Recognition of an exposed apolar helix on a HipA N-terminal domain-containing protein

An exposed helix rich in phenylalanine poses a familiar chemical problem: a partner must shield its oily face from water while accommodating the polar groups around it. Such a helix formed much of this site on a HipA N-terminal domain-containing protein from Bacteroidota, which was approached with a three-helix minibinder of 72 residues.

Target sequence: MMFKNIFYRFLKNEEQEDLYIPESSDTFFALFYKDLIIGKLSVKNGVWEFRYSESFKNQDIVQKIIDFPDTEKIYISDKLWPFFAHRIPGLAQPSVKKIIEEENIDHDNEVDLLKRFGHKSIANPFELTPELG

Starting binder: SFSGLENLTVDELLQLLEIYIKSDDFDELLQKVANVLKEIDAEIYPDPEDRKWYNEKIDKFVKESKKYAKSQ

The predicted pose of the binder on its target:
């Protein structure tokens, strides 16, 4: 736990601690390992929800995520869990900064940052894909 | 010795440091973990400037991790 905190603290800058979740429309994501759906992440009115898929629960090749040890639980929080939050890259990273400027991305909006940058992560082989409607 | 570290995810590597924090082998493990971290997929760090930026962050992580482990 403590080494994860040290690692991600250096990858992020101070500005990333003040991200906000807009109160606007609901947003949905699917988490994959290759072709296997692992679970779903959503945010509604500032509240995040994560749950494992039935497909994940019916196999034993891909192991559960350390941060979500109960595969039957629906996880609910007003703060994005580290597993997902760490998928947002350091906003001072040169290529990320360029994309934010060129695409006029709201660098304070956690949901928009997760949509744009959260697909792949250095932390794990899972892919997080926004769901359209 | 610590073999096969390149097959672990970043989160697994960081958890391994927690497990070995009081081991006499901790400094060896930390250096090997740092080397693996610096070899992570270039798709996330597409430009040389991104790679330099990332490697500098890994160096800071190593320094702080040594300090933290000594305080334990």

All structures and binding effects described here came from prediction, and none from laboratory measurement.

Initially, the binder's first and third helices gathered around target Phe3, Ile6, Phe7, Phe10 and Leu11. Its second helix and the stretch beyond reached two flanking segments of the target, Gly90 to Ser95 and Lys120 to Ala123. Each mutant was built on the running best and compared with it.

Taken together, p.Leu17Phe, p.Glu43Lys and p.Phe61Asp appeared to disfavor predicted binding strongly. Binder Phe61 had packed against target Phe3, Ile6 and Phe7; aspartate left both rings, and the pose shifted. Binder Phe17 reached target Phe7, but Lys43 lost the salt bridge to target Lys120. A charge on the apolar face was plausibly costly.

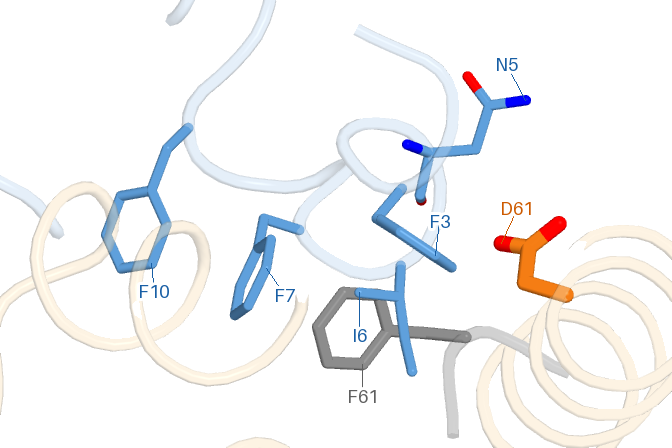
The p.Phe61Asp change near target Phe3, Ile6 and Phe7, with the old side chain gray, the new one orange and target residues blue. Throughout, dashed lines are the polar contacts of just the one model drawn; a bond that most other predictions lack is treated as absent in the text.

The next mutant combined p.Tyr45Leu, p.Asp50Lys and p.Tyr68Ser, and was predicted to be a much looser binder. Binder Asp50 had hydrogen-bonded to target Gln93 and Ser95, an acceptor role that lysine cannot fill, while the tyrosines had covered target Gln93 and Ile122 and the start of the target helix. No reliable pose emerged, leaving the cause uncertain.

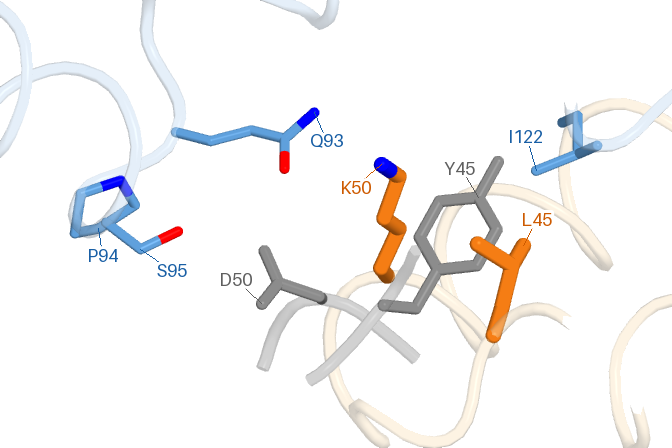
The p.Asp50Lys and p.Tyr45Leu changes beside target Gln93, Ser95 and Ile122.

Introduced into the starting binder, p.Lys57Glu, p.Lys60Phe and p.Phe61Tyr were a setback for modelled binding. Binder Tyr61 hydrogen-bonded to the backbone of target Phe3 but no longer packed against that residue, and Phe60 kept the contact with target Phe10. Binder Glu57 only grazed target Phe10 and Leu11, perhaps because it lacked lysine's long hydrocarbon stem.

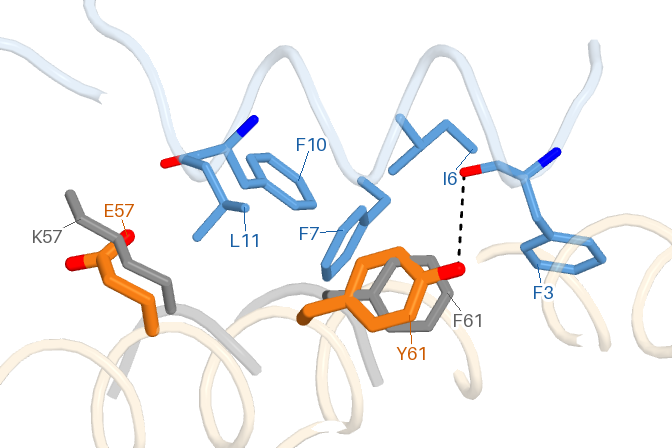
The p.Phe61Tyr and p.Lys57Glu changes near target Phe3, Phe10 and Leu11.

The predicted effect of p.Glu49Ala with p.Tyr54Asn was highly detrimental. Binder Glu49 had rested on target Pro94, and Tyr54 on target Leu11. Shorter side chains presumably offered less cover, although the mutant could not be placed with confidence.

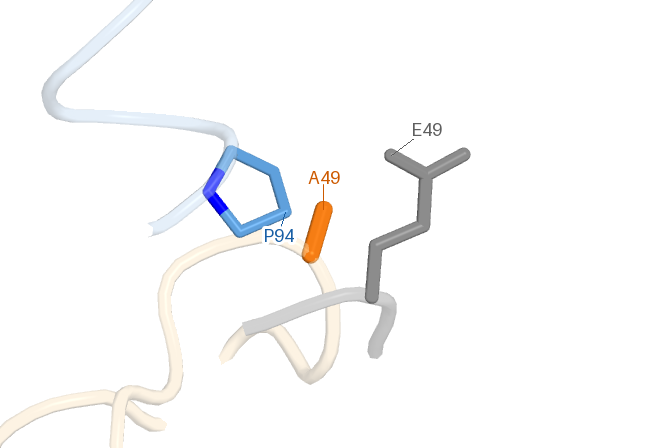
The p.Glu49Ala change beside target Pro94, overlaid on the earlier pose.

The outcome of p.Glu18Ser with p.Phe61Val was a large loss of computed binding. Binder Glu18 had hydrogen-bonded to the backbone of target Met1, Met2 and Phe3, where a carboxylate suits the free amide groups at the start of a helix. Serine lost those bonds, while binder Val61 traded target Phe3 and Ile6 for Phe10 and Leu11.

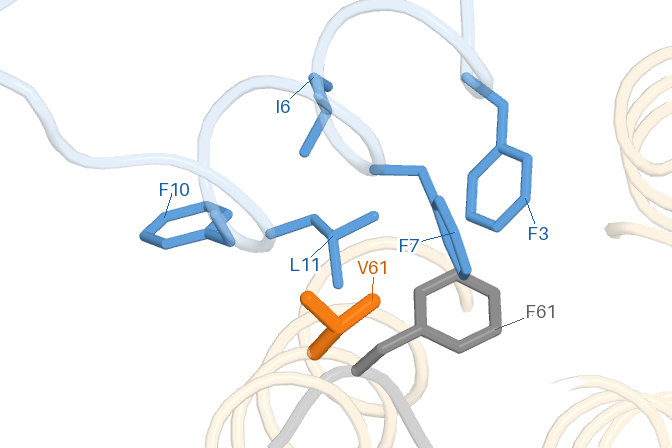
The p.Phe61Val change among target Phe3, Ile6, Phe7, Phe10 and Leu11.

For the mutant bearing p.Leu14Phe and p.Tyr54Phe, predicted binding was stronger than that of the running best. Binder Phe14 added target Phe3 to its contacts with Lys4 and Phe7. Binder Phe54, lacking the hydroxyl, extended from target Leu11 to Phe7 and Ile122. Fuller apolar packing probably outweighed the loss of binder Asp11's hydrogen bond to target Tyr8. Both changes were carried forward.

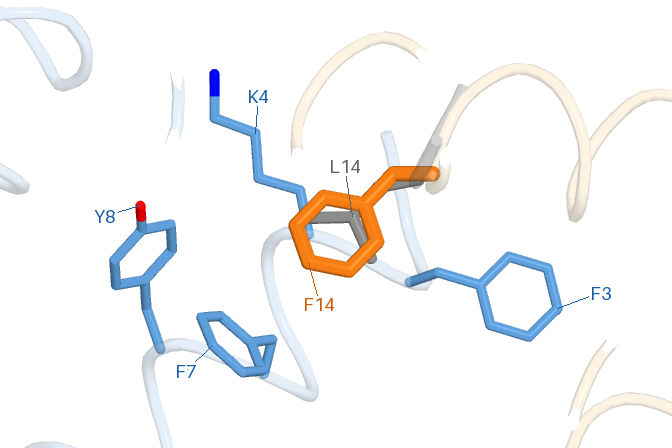
The p.Leu14Phe change against target Phe3, Lys4 and Phe7.

As a pair, p.Glu18Ser and p.Asp47Val appeared to disfavor modelled binding heavily. No dependable pose was found. Binder Asp47 had only brushed target Ser95, whereas Glu18 had bonded to the backbone of target Met2 and Phe3, making the serine the likelier cause.

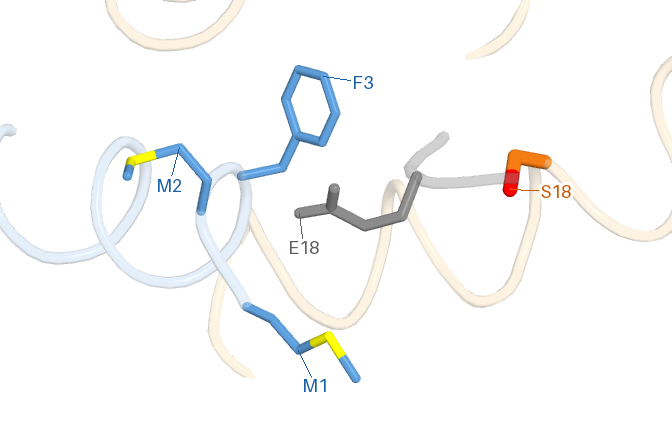
The p.Glu18Ser change near target Met1, Met2 and Phe3, overlaid on the earlier pose.

With p.Val10Arg and p.Asp11Asn, the binder was expected to be far looser than the running best. Binder Val10 had packed against target Ile122 and Ala123, while Asp11 had formed a salt bridge with target Lys4 and a backbone hydrogen bond with Ala123. Both replacements made only glancing contact, suggesting that arginine fitted poorly, that the negative charge mattered, or both.

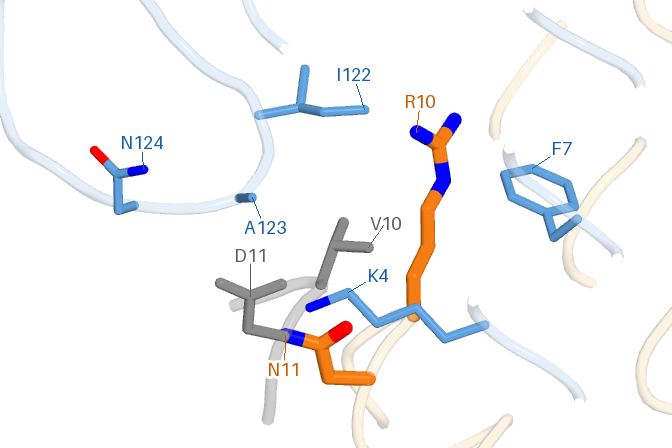
The p.Val10Arg and p.Asp11Asn changes near target Lys4, Ile122 and Ala123.

Introduced together, p.Phe14Leu and p.Glu18Asp were neutral for predicted binding. The restored binder Leu14 lost touch with target Phe3, while Asp18 kept a hydrogen bond to that residue's backbone. The shorter acid thus seemed serviceable, though opposing effects could have cancelled. Neither change was retained from this mutant.

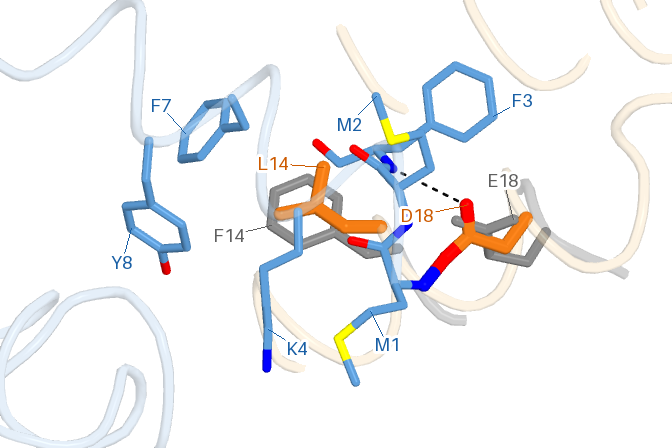
The p.Glu18Asp and p.Phe14Leu changes beside target Phe3, Lys4 and Phe7.

The computed effect of p.Thr9Pro with p.Glu18Asp was favorable. Binder Asp18 now bonded to the backbone of target Met1 instead of Met2 and Phe3. Binder Thr9 had skimmed target Ala123 and Pro125, and proline made no lasting contact. It may have stiffened the approach to the binder's first helix, but the contacts did not explain the gain. This mutant became the running best.

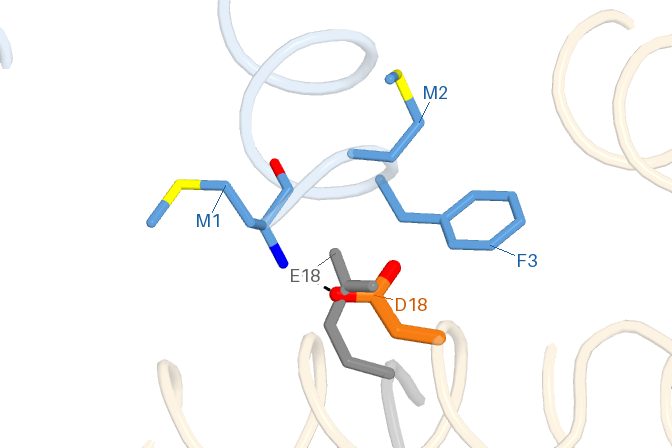
The p.Glu18Asp change beside target Met1, Met2 and Phe3.

The outcome of p.Asp18Ser with p.Glu49Tyr was a steep loss of predicted binding. The residues replaced had engaged target Met1 and Pro94, respectively, and the new pose was unreliable. Serine at binder position 18 had again accompanied a large loss, which suggested a need for the carboxylate, although it was never changed alone.

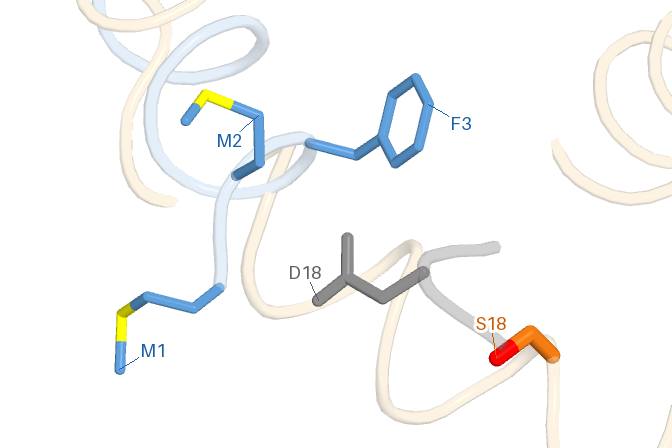
The p.Asp18Ser change near target Met1, Met2 and Phe3, overlaid on the earlier pose.

For the mutant with p.Asn7Phe, p.Ile40Arg and p.Lys60Gln, modelled binding was stronger than that of the running best. Binder Arg40 packed against target Ile122, as isoleucine had, and added a hydrogen bond to its backbone, a plausible benefit of a long stem with a polar tip. Binder Asp41 gained a bond to target Gln93, Gln60 stayed on target Phe10, and binder Phe7 made no steady contact. All three changes were kept.

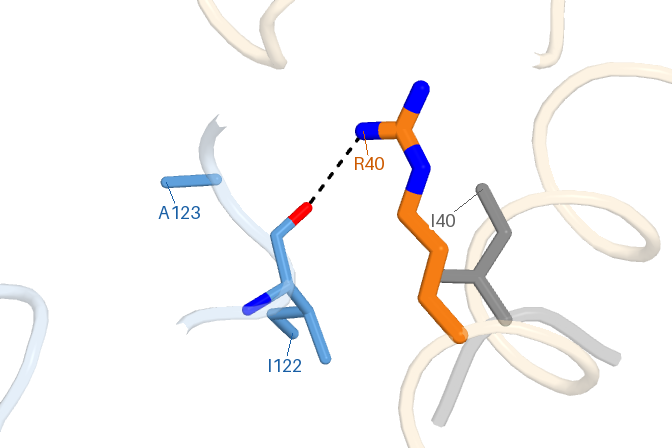
The p.Ile40Arg change beside target Ile122 and Ala123.

In combination, p.Asp27Tyr and p.Ile44Phe appeared to disfavor predicted binding severely. Binder position 27 stayed clear of the target. Binder Ile44 had lain against target Lys120 and Ser121, whereas phenylalanine sat on Ile122, and binder Arg40 lost its hydrogen bond there. The ring may have crowded this edge.

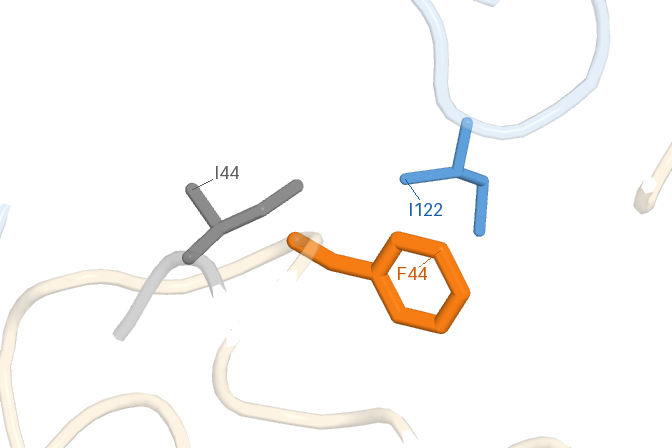
The p.Ile44Phe change near target Ile122, with the old binder overlaid on the new pose.

The changes p.Lys38Arg and p.Asp41His gave a binder predicted to be about as tight as the running best. Binder position 38 remained out of steady contact, and His41 preserved the hydrogen bond to target Gln93, which apparently required no negative charge. The pair was not adopted.

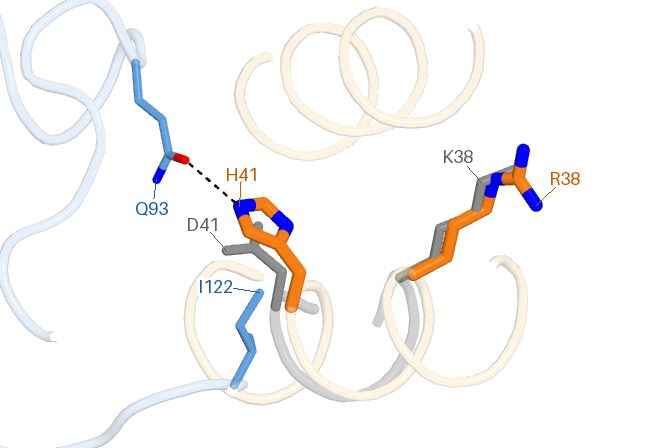
The p.Asp41His and p.Lys38Arg changes with target Gln93 and Ile122.

Introduced jointly, p.Ser3Thr, p.Arg40Lys and p.Ile44Phe were a setback for computed binding. Binder position 3 had no stable contact before or after. Binder Lys40 kept arginine's charge but neither its packing nor its bond to target Ile122, while Phe44 again moved onto that residue. Either the missing guanidinium or the bulkier ring could have been responsible.

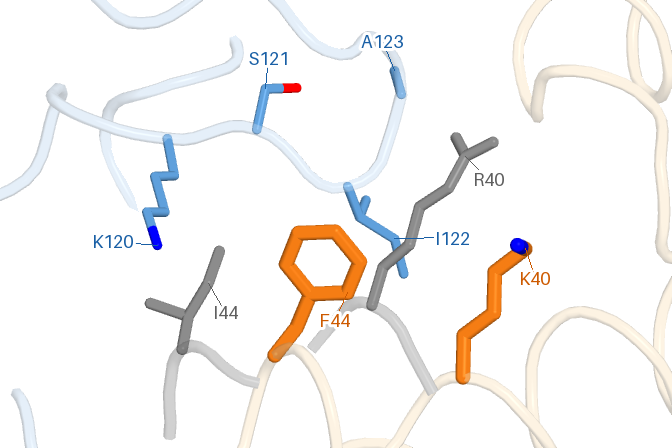
The p.Ile44Phe and p.Arg40Lys changes near target Lys120, Ser121 and Ile122.

The modelled effect of p.Ile19Glu with p.Ile21Val was sharply detrimental. Binder Val21 still touched target Phe3, and position 19 never engaged the target steadily. Binder Asp41 lost its distant bond to target Gln93, but the contacts hardly accounted for so large a fall.

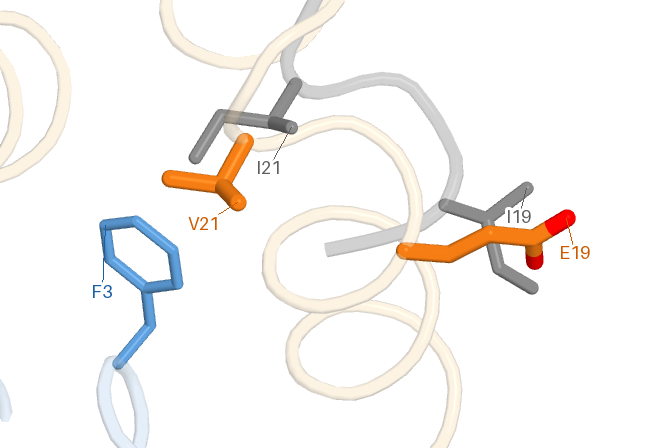
The p.Ile21Val and p.Ile19Glu changes with target Phe3.

The outcome of p.Glu64Gln with p.Ser65Asp was a major loss of predicted binding. Binder Gln64 stayed on target Phe10 but gave up Ile6 and the salt bridge to Arg9. Binder Ser65 had nestled against target Phe3; aspartate, probably ill suited to that apolar neighbor, withdrew, and the pose shifted.

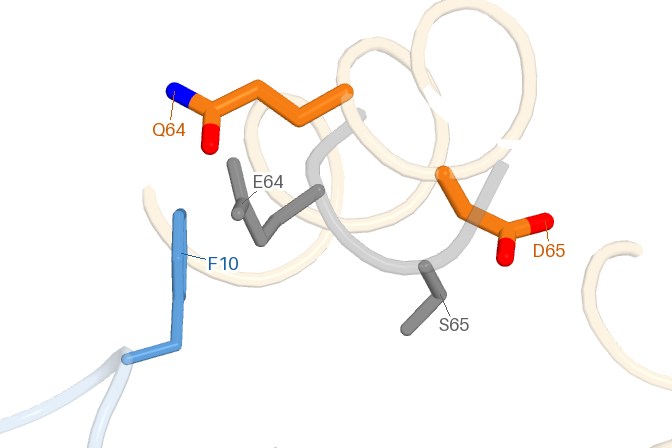
The p.Glu64Gln and p.Ser65Asp changes near target Phe10, with the old binder overlaid on the new pose.

For the mutant carrying p.Lys57Val and p.Gln60Met, expected binding was much weaker than that of the running best. Binder Val57 touched target Phe10 as well as Leu11, and Met60 remained on target Phe10, so local contacts offered no explanation. Farther away, binder Tyr45 lost target Pro89 and Val96, and Asp41 lost its bond to target Gln93.

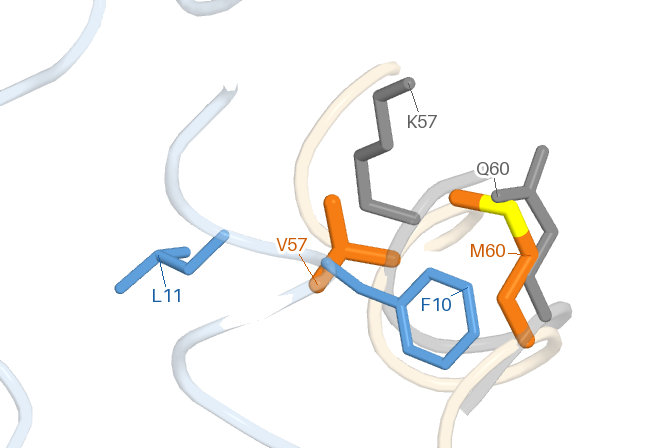
The p.Lys57Val and p.Gln60Met changes against target Phe10 and Leu11.

The best design overall carried p.Asn7Phe, p.Thr9Pro, p.Leu14Phe, p.Glu18Asp, p.Ile40Arg, p.Tyr54Phe and p.Lys60Gln. It was predicted to bind far better than the starting binder, through a confidently modelled interface.

Final binder: SFSGLEFLPVDELFQLLDIYIKSDDFDELLQKVANVLKERDAEIYPDPEDRKWFNEKIDQFVKESKKYAKSQ

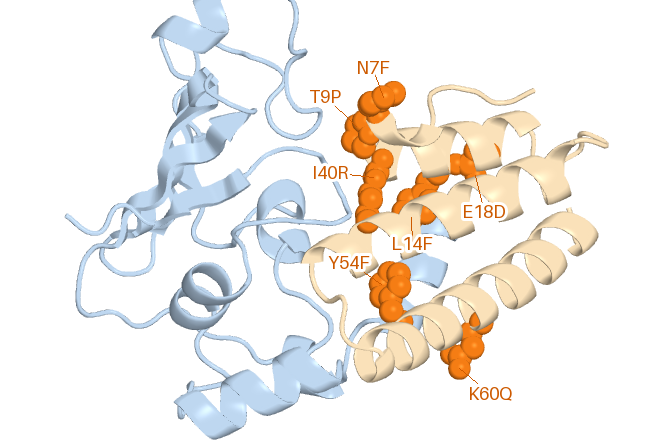
The whole final complex, with the target pale blue, the binder pale orange and side chains that differ from the start as orange spheres.

Because changes always came in groups, the preferences of individual positions remained inferences. The predictions favored apolar cover for target Phe3, Ile6, Phe7 and Leu11, supplied by phenylalanines at binder positions 14, 54 and 61, with Trp53 and Tyr68 alongside. Around that core they favored an acid at binder position 18 for the target's N-terminal backbone, Asp11 opposite target Lys4, Glu64 opposite target Arg9 and Asp50 beside target Ser95. Along target Lys120 to Ala123, they favored arginine at binder position 40 and aliphatic residues at 10 and 44.

The predictions disfavored mutants with serine at binder position 18, charge at 10, 61 or 65, phenylalanine at 44, or a replacement for Lys57. Added hydrophobicity was no general remedy: the favored binder placed its rings against the target's apolar face and kept well-matched polar groups at the rim.